User: The target is the small subunit of nitrite reductase (NADH): MENNWIAIGHIDDIPLRGARCVKTPQGKIAVFRTAENEVFAIEDHCPHKGGPLSQGIVHGKAVTCPLHNWVISLESGKALGADEGAVATIDIRNEAGALSIRLTHQMMAAAE

The starting design is a 90-residue minibinder: GVSLRDAEEALELLEKLKEIFKREGEIFHEWRIRQLIKLIRLLKKGKLKLKDAEIGLSAAEMLKEQIKDPGRRKVIAMAEDIFREFEASQ

Where does it sit on the target?

Expert: Every structure and outcome here is a model's prediction, untested by experiment. The binder's second and third helices cover a patch around target I57.

From helix 2, F28 lies against target P52, Q55 and P66. Binder W31 covers target G56, I57 and T64 to P66 and hydrogen-bonds to N69, while binder R32 hydrogen-bonds to the backbone and side chain of target Q55. Helix 3 runs past target H59, R17 and P15, with binder S58 hydrogen-bonding to the target backbone at R17 and V58.

User: What does R32Y/E54K do to the starting design?

Expert: The model rates it less likely to bind. It finds no reliable pose, so the new contacts are unknown. Tyrosine may fail to replace arginine's hydrogen bonds to target Q55. Lysine reverses the charge of binder E54, which rests on target H59 and hydrogen-bonds to the G60 backbone. Either edit could be responsible.

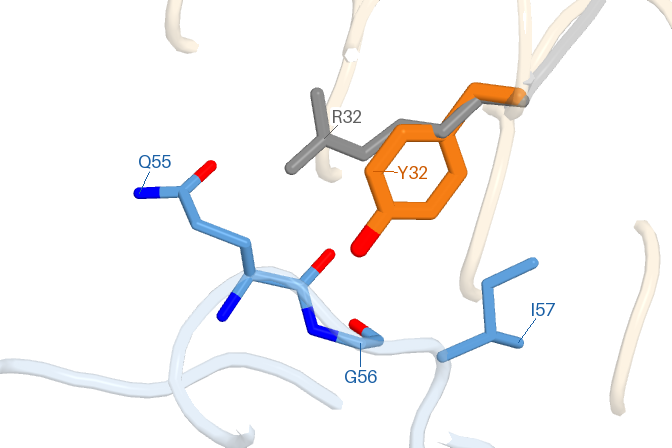
R32Y overlaid on the earlier pose near target Q55, G56 and I57, with the old side chain gray, the new one orange and target residues blue. In every panel, a dashed line is a polar contact in that particular model; some don't hold up in repeat predictions, and the text doesn't count them.

User: And R32F/E54Q?

Expert: This is also less likely to bind than the start, and its placement is uncertain. Glutamine can still form hydrogen bonds, but phenylalanine's side chain offers none to target Q55. Losing arginine is a plausible cause, though the trial does not isolate it.

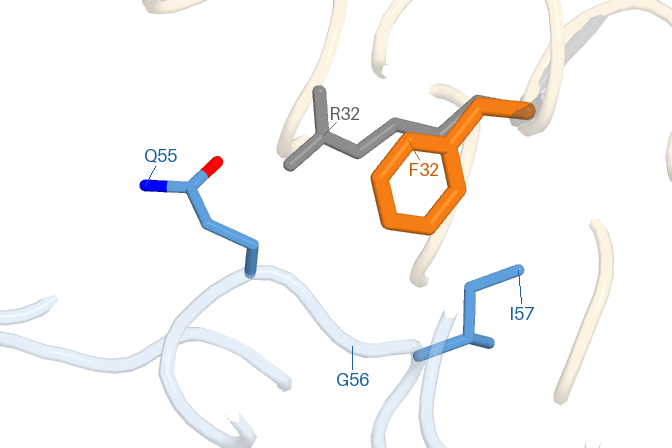
R32F overlaid on the earlier pose, beside target Q55, G56 and I57.

User: How about R32Y/A59V?

Expert: Predicted binding becomes less likely, with no dependable pose. Besides removing the arginine, this enlarges binder A59, which sits against target I57 and may lack room for a branched side chain.

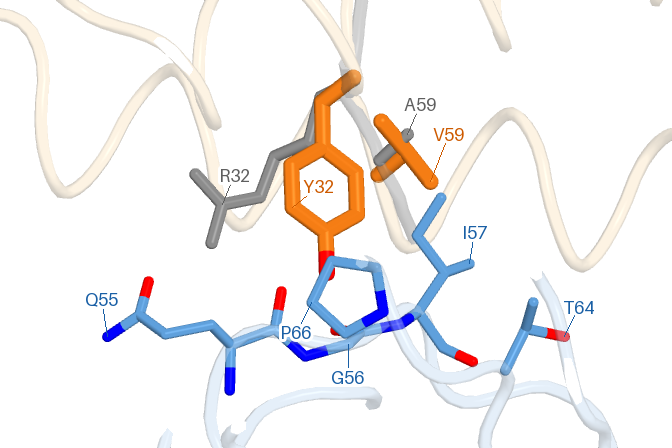
R32Y/A59V overlaid on the earlier pose, near target Q55, I57 and P66.

User: What happens with W31T/E54L?

Expert: The variant is less likely to bind, and the model cannot place it confidently. Threonine is probably too small to cover tryptophan's patch from target I57 to P66, and leucine's side chain cannot hydrogen-bond to target G60. Their effects cannot be separated here.

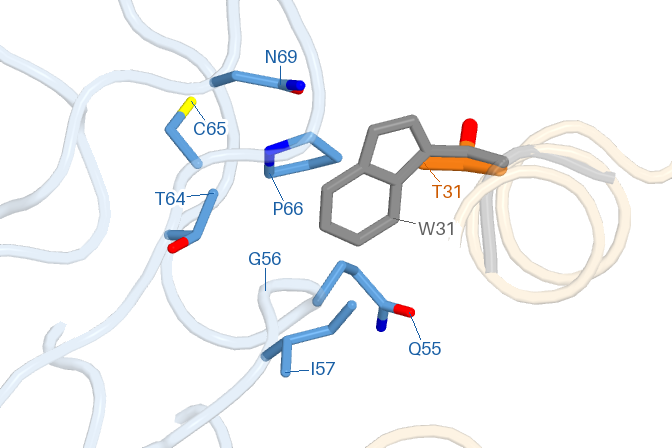
W31T overlaid on the earlier pose, facing target I57, T64, P66 and N69.

User: What about I55W alone?

Expert: It lowers the predicted chance of binding. Binder I55 fits against target I57 and H59, whereas the tryptophan variant has no settled pose. The large ring may crowd that strand.

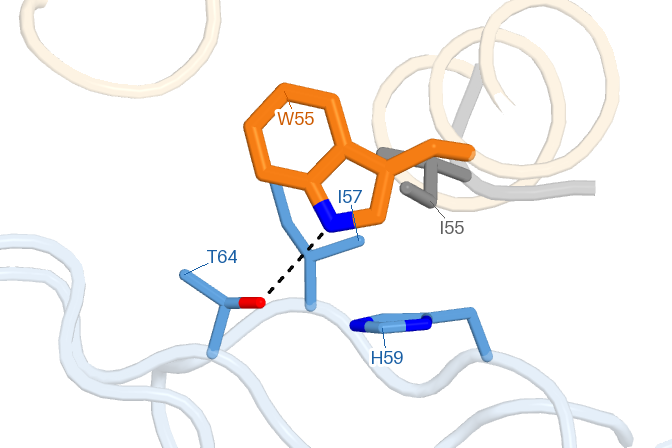
I55W beside target I57, H59 and T64.

User: And M62R?

Expert: By the model, binding is less likely, so the start remains the running best. Binder M62 rests on target Q55, and no trustworthy pose emerges with arginine. A positive charge may be hard to accommodate where a flexible, nonpolar chain fits, especially near target R17.

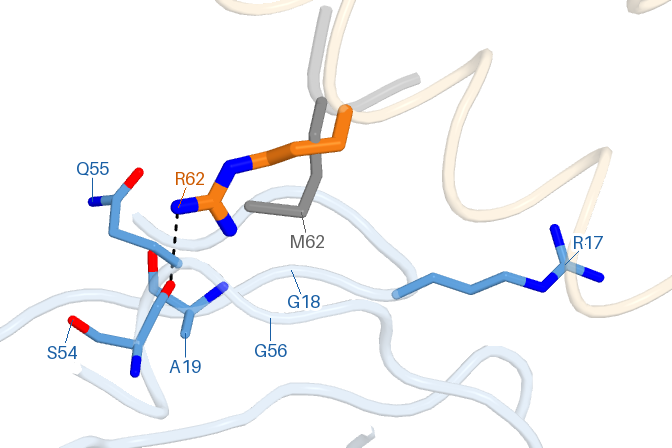
M62R among target R17, G18, S54 and Q55.

User: How does Q35H/I55A fare?

Expert: It is more likely to bind, by the model, and becomes the running best. Histidine keeps glutamine's contact with target I57. Alanine only grazes target I57, V58 and H59, but binder S58 gains packing against target I57 and V58. A smaller residue may let helix 3 settle closer, although neither edit can be credited alone.

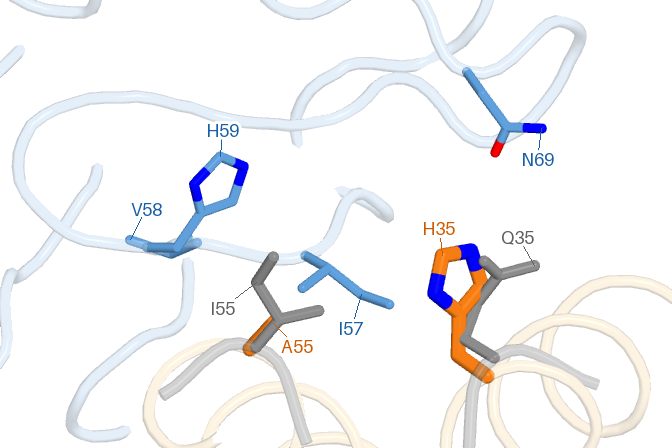
Q35H/I55A with target I57, V58, H59 and N69.

User: What does E54D do on that background?

Expert: The predicted likelihood of binding rises, and the edit is carried forward. Aspartate keeps glutamate's contacts with target H59 and G60 and adds a salt bridge to target R17, suggesting that the shorter chain positions its charge better. Elsewhere, binder H35 gains a hydrogen bond to target N69 and binder A55 settles against target H59, while binder M62 loses contact with target G18.

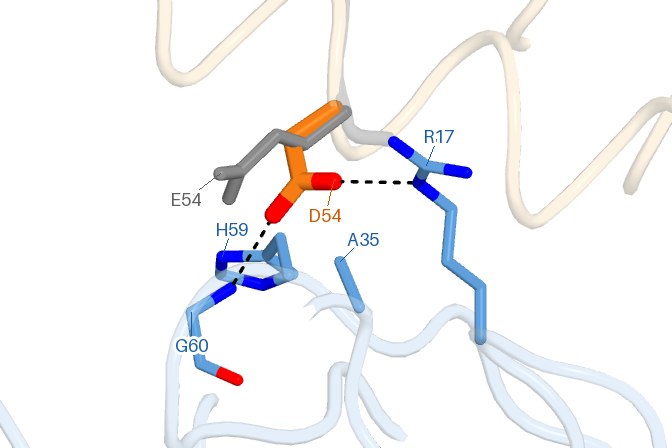
E54D with target R17, H59 and G60.

User: And D54E/A55G?

Expert: That pair comes out less likely to bind than the running best. Glutamate gives up the salt bridge to target R17, and the bond from binder H35 to target N69 disappears, mirroring the previous trial. Glycine loses alanine's packing on target H59, merely brushes I57, and may also loosen the helix.

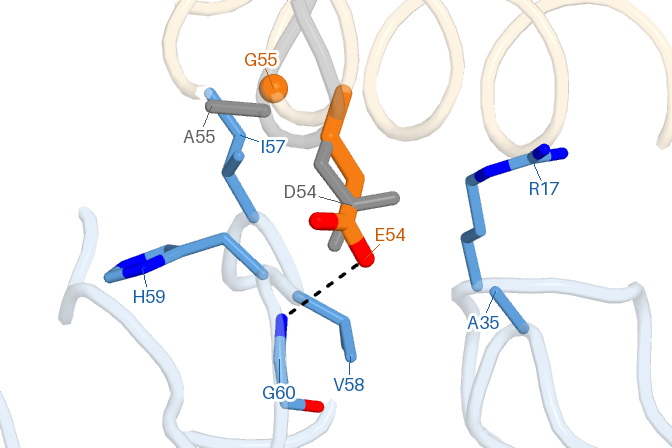
D54E/A55G near target R17, I57, H59 and G60.

User: What comes of H35Y/E87Q?

Expert: The model finds it far less likely to bind. Tyrosine still touches target I57 but lacks the hydrogen bond to N69, and binder position 87 loses its faint contact with target R17. Binder D54, L57 and S58 also lose some packing, so the larger ring may be displacing helix 3, though E87Q could contribute.

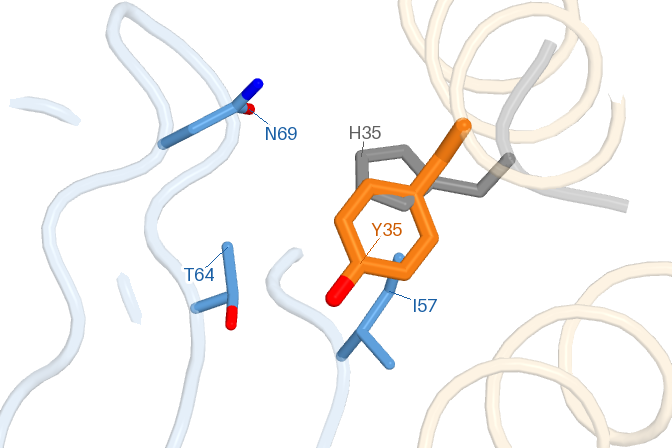
H35Y beside target I57, T64 and N69.

User: What about H35Q/E61R?

Expert: Binding is predicted to be much less likely, with no reliable pose. The pair removes the histidine bonded to target N69 and reverses the charge of binder E61, which lies on target P15. Arginine may be unwelcome near the target's own R17, but the cause is not isolated.

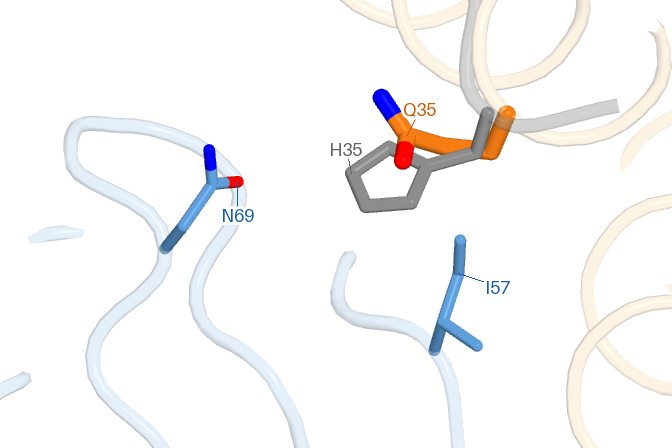
H35Q beside target I57 and N69.

User: And K51D/Q66R?

Expert: This design is far more likely to bind, by the model, and both edits join the running best. Binder K51 hardly reaches target H59, whereas aspartate packs against it and forms a hydrogen bond. Binder position 66 only skims target Q55 before and after. The contacts point toward K51D, but neither edit is tested alone.

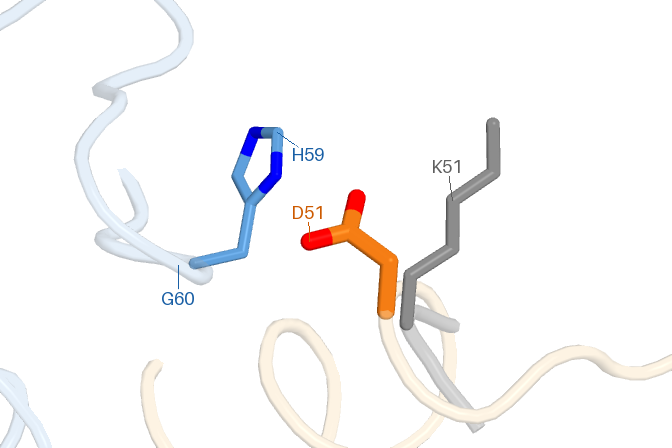
K51D with target H59 and G60.

User: What does K44L do?

Expert: It leaves the predicted chance of binding about the same and is not kept. Neither lysine nor leucine makes lasting contact with the target from this part of helix 2.

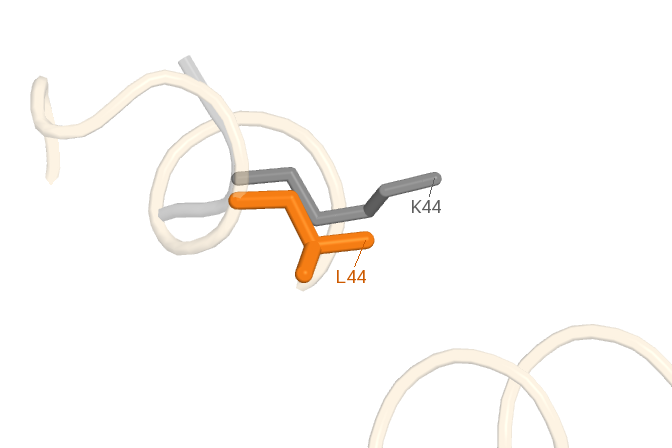
K44L, with no target residue close enough to draw.

User: How about I27E/E61Q?

Expert: The model judges it less likely to bind. Binder position 27 has no steady target contact either way, glutamine keeps the contact with target P15, and binder D51 even gains a hydrogen bond to the target's G60 backbone. The contacts do not explain the decline.

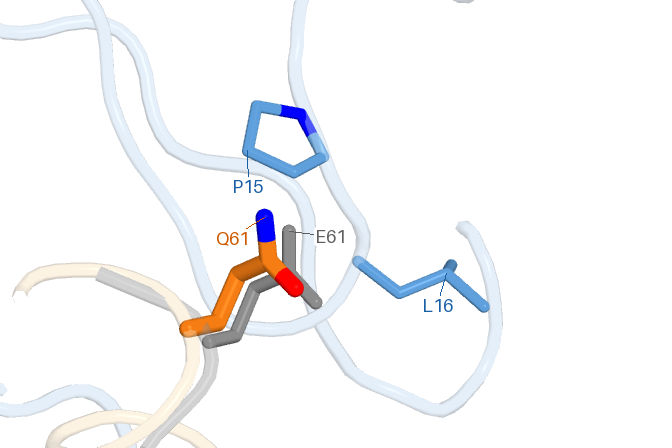
E61Q beside target P15 and L16.

User: And L57N/R84K?

Expert: Modelled binding is less likely than for the running best. Asparagine still lies against target R17, and lysine avoids the close approach of like charges between binder R84 and that residue. Any relief may be outweighed by losing leucine, which favors helices and suits the nonpolar stem of an arginine.

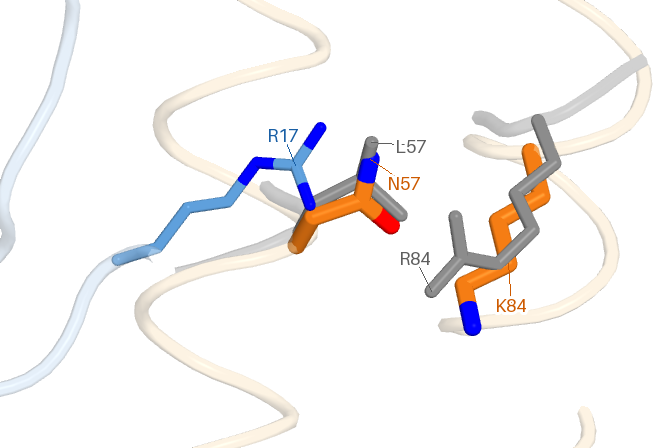
L57N/R84K around target R17.

User: What happens with L57E/R84L?

Expert: It is far less likely to bind, according to the model. Glutamate keeps leucine's contact with target R17 and adds a salt bridge, and the like charge at binder position 84 is gone. However, binder S58 loses its packing on target I57 and V58, and binder E65 leaves target P15. An attractive charge pair may come at the cost of how the whole helix sits.

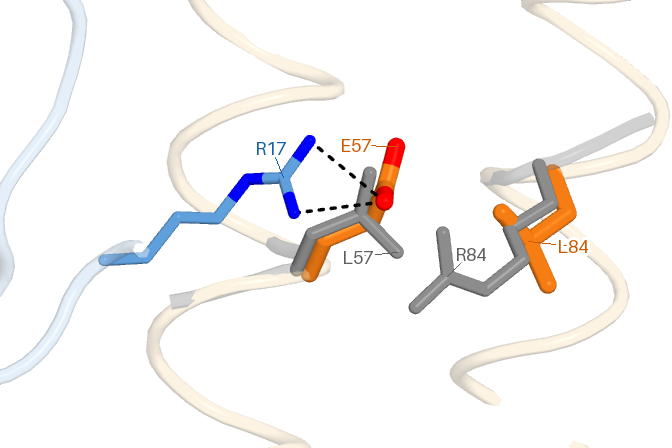
L57E/R84L around target R17.

User: What about H35E?

Expert: This single edit makes predicted binding much less likely and leaves the pose unresolved. Histidine both packs on target I57 and hydrogen-bonds to N69. Glutamate may fail to do both, while placing a charge beside a nonpolar side chain.

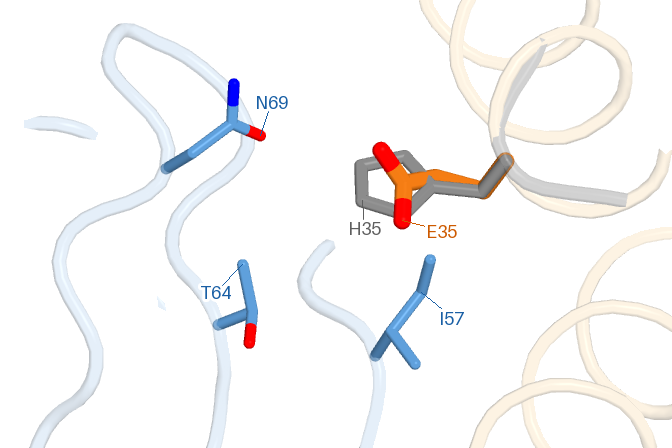
H35E overlaid on the earlier pose, near target I57, T64 and N69.

User: And E8D?

Expert: The model rates it about as likely to bind, so the running best stands. This position is on binder helix 1, where neither acid engages the target.

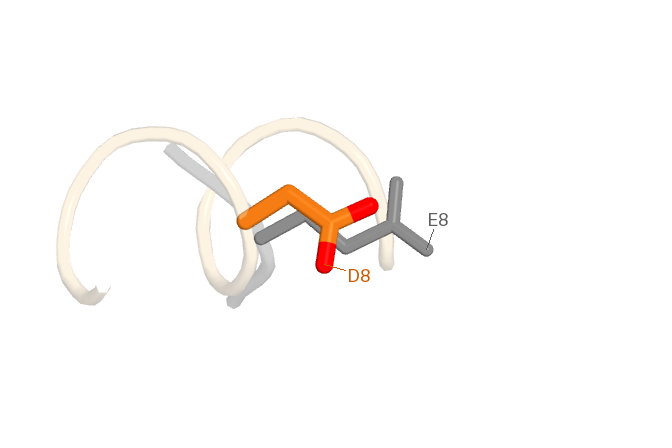
E8D, with no target residue near enough to show.

User: How does L57I fare?

Expert: Binding becomes less likely in the prediction. Isoleucine touches target R17 as leucine does, but binder S58 loses its packing on target I57, and binder E61 leaves target P15. Branching close to the backbone may shift the helix.

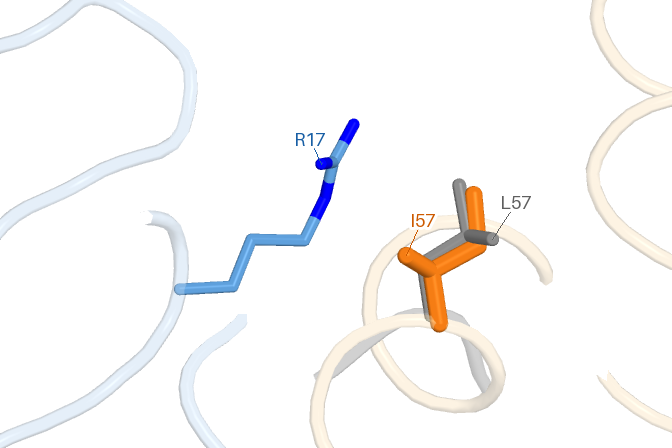
L57I beside target R17.

User: Which design is best overall?

Expert: It carries Q35H/K51D/E54D/I55A/Q66R and is far more likely to bind than the start, by the model, with a confidently predicted interface. Its sequence is: GVSLRDAEEALELLEKLKEIFKREGEIFHEWRIRHLIKLIRLLKKGKLKLDDADAGLSAAEMLKERIKDPGRRKVIAMAEDIFREFEASQ

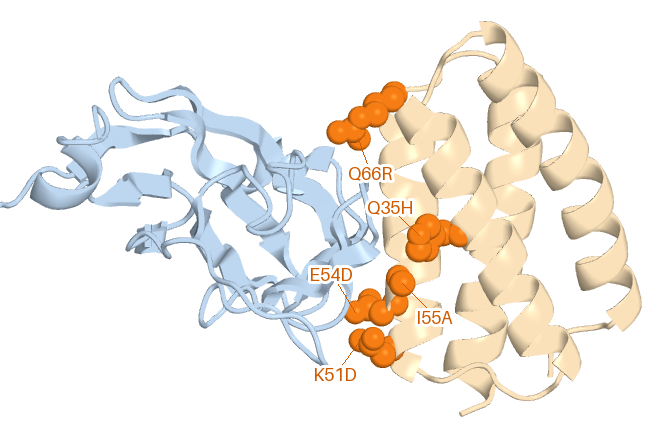
The whole final complex, with the target pale blue, the binder pale orange and side chains that differ from the start as orange spheres.

User: What does this target want from a binder?

Expert: On helix 2, the predictions favor aromatic F28 and W31 over the patch around target P66, R32 hydrogen-bonding to target Q55, and H35 spanning target I57 and N69. The evidence is most direct for H35, since F28 is never varied and W31 and R32 change only alongside other edits.

On helix 3, they favor short acids at 51 and 54, facing target H59 and, for D54, also R17 and G60. They also favor a small alanine at binder position 55 and leucine at 57 against target R17. The best design keeps the small S58 and A59 close to target I57 and M62 on target Q55, while binder E65 and E87 form salt bridges with target R20 and R17, respectively.

Single edits argue against glutamate at binder position 35, a bulky tryptophan at 55, isoleucine at 57 and arginine at 62. Paired edits also caution against aromatics at 32, polar residues at 57 and replacing E61. Overall, the predictions appear to favor new polar contacts when helix 3 stays snug against the target strand from I57 to H59.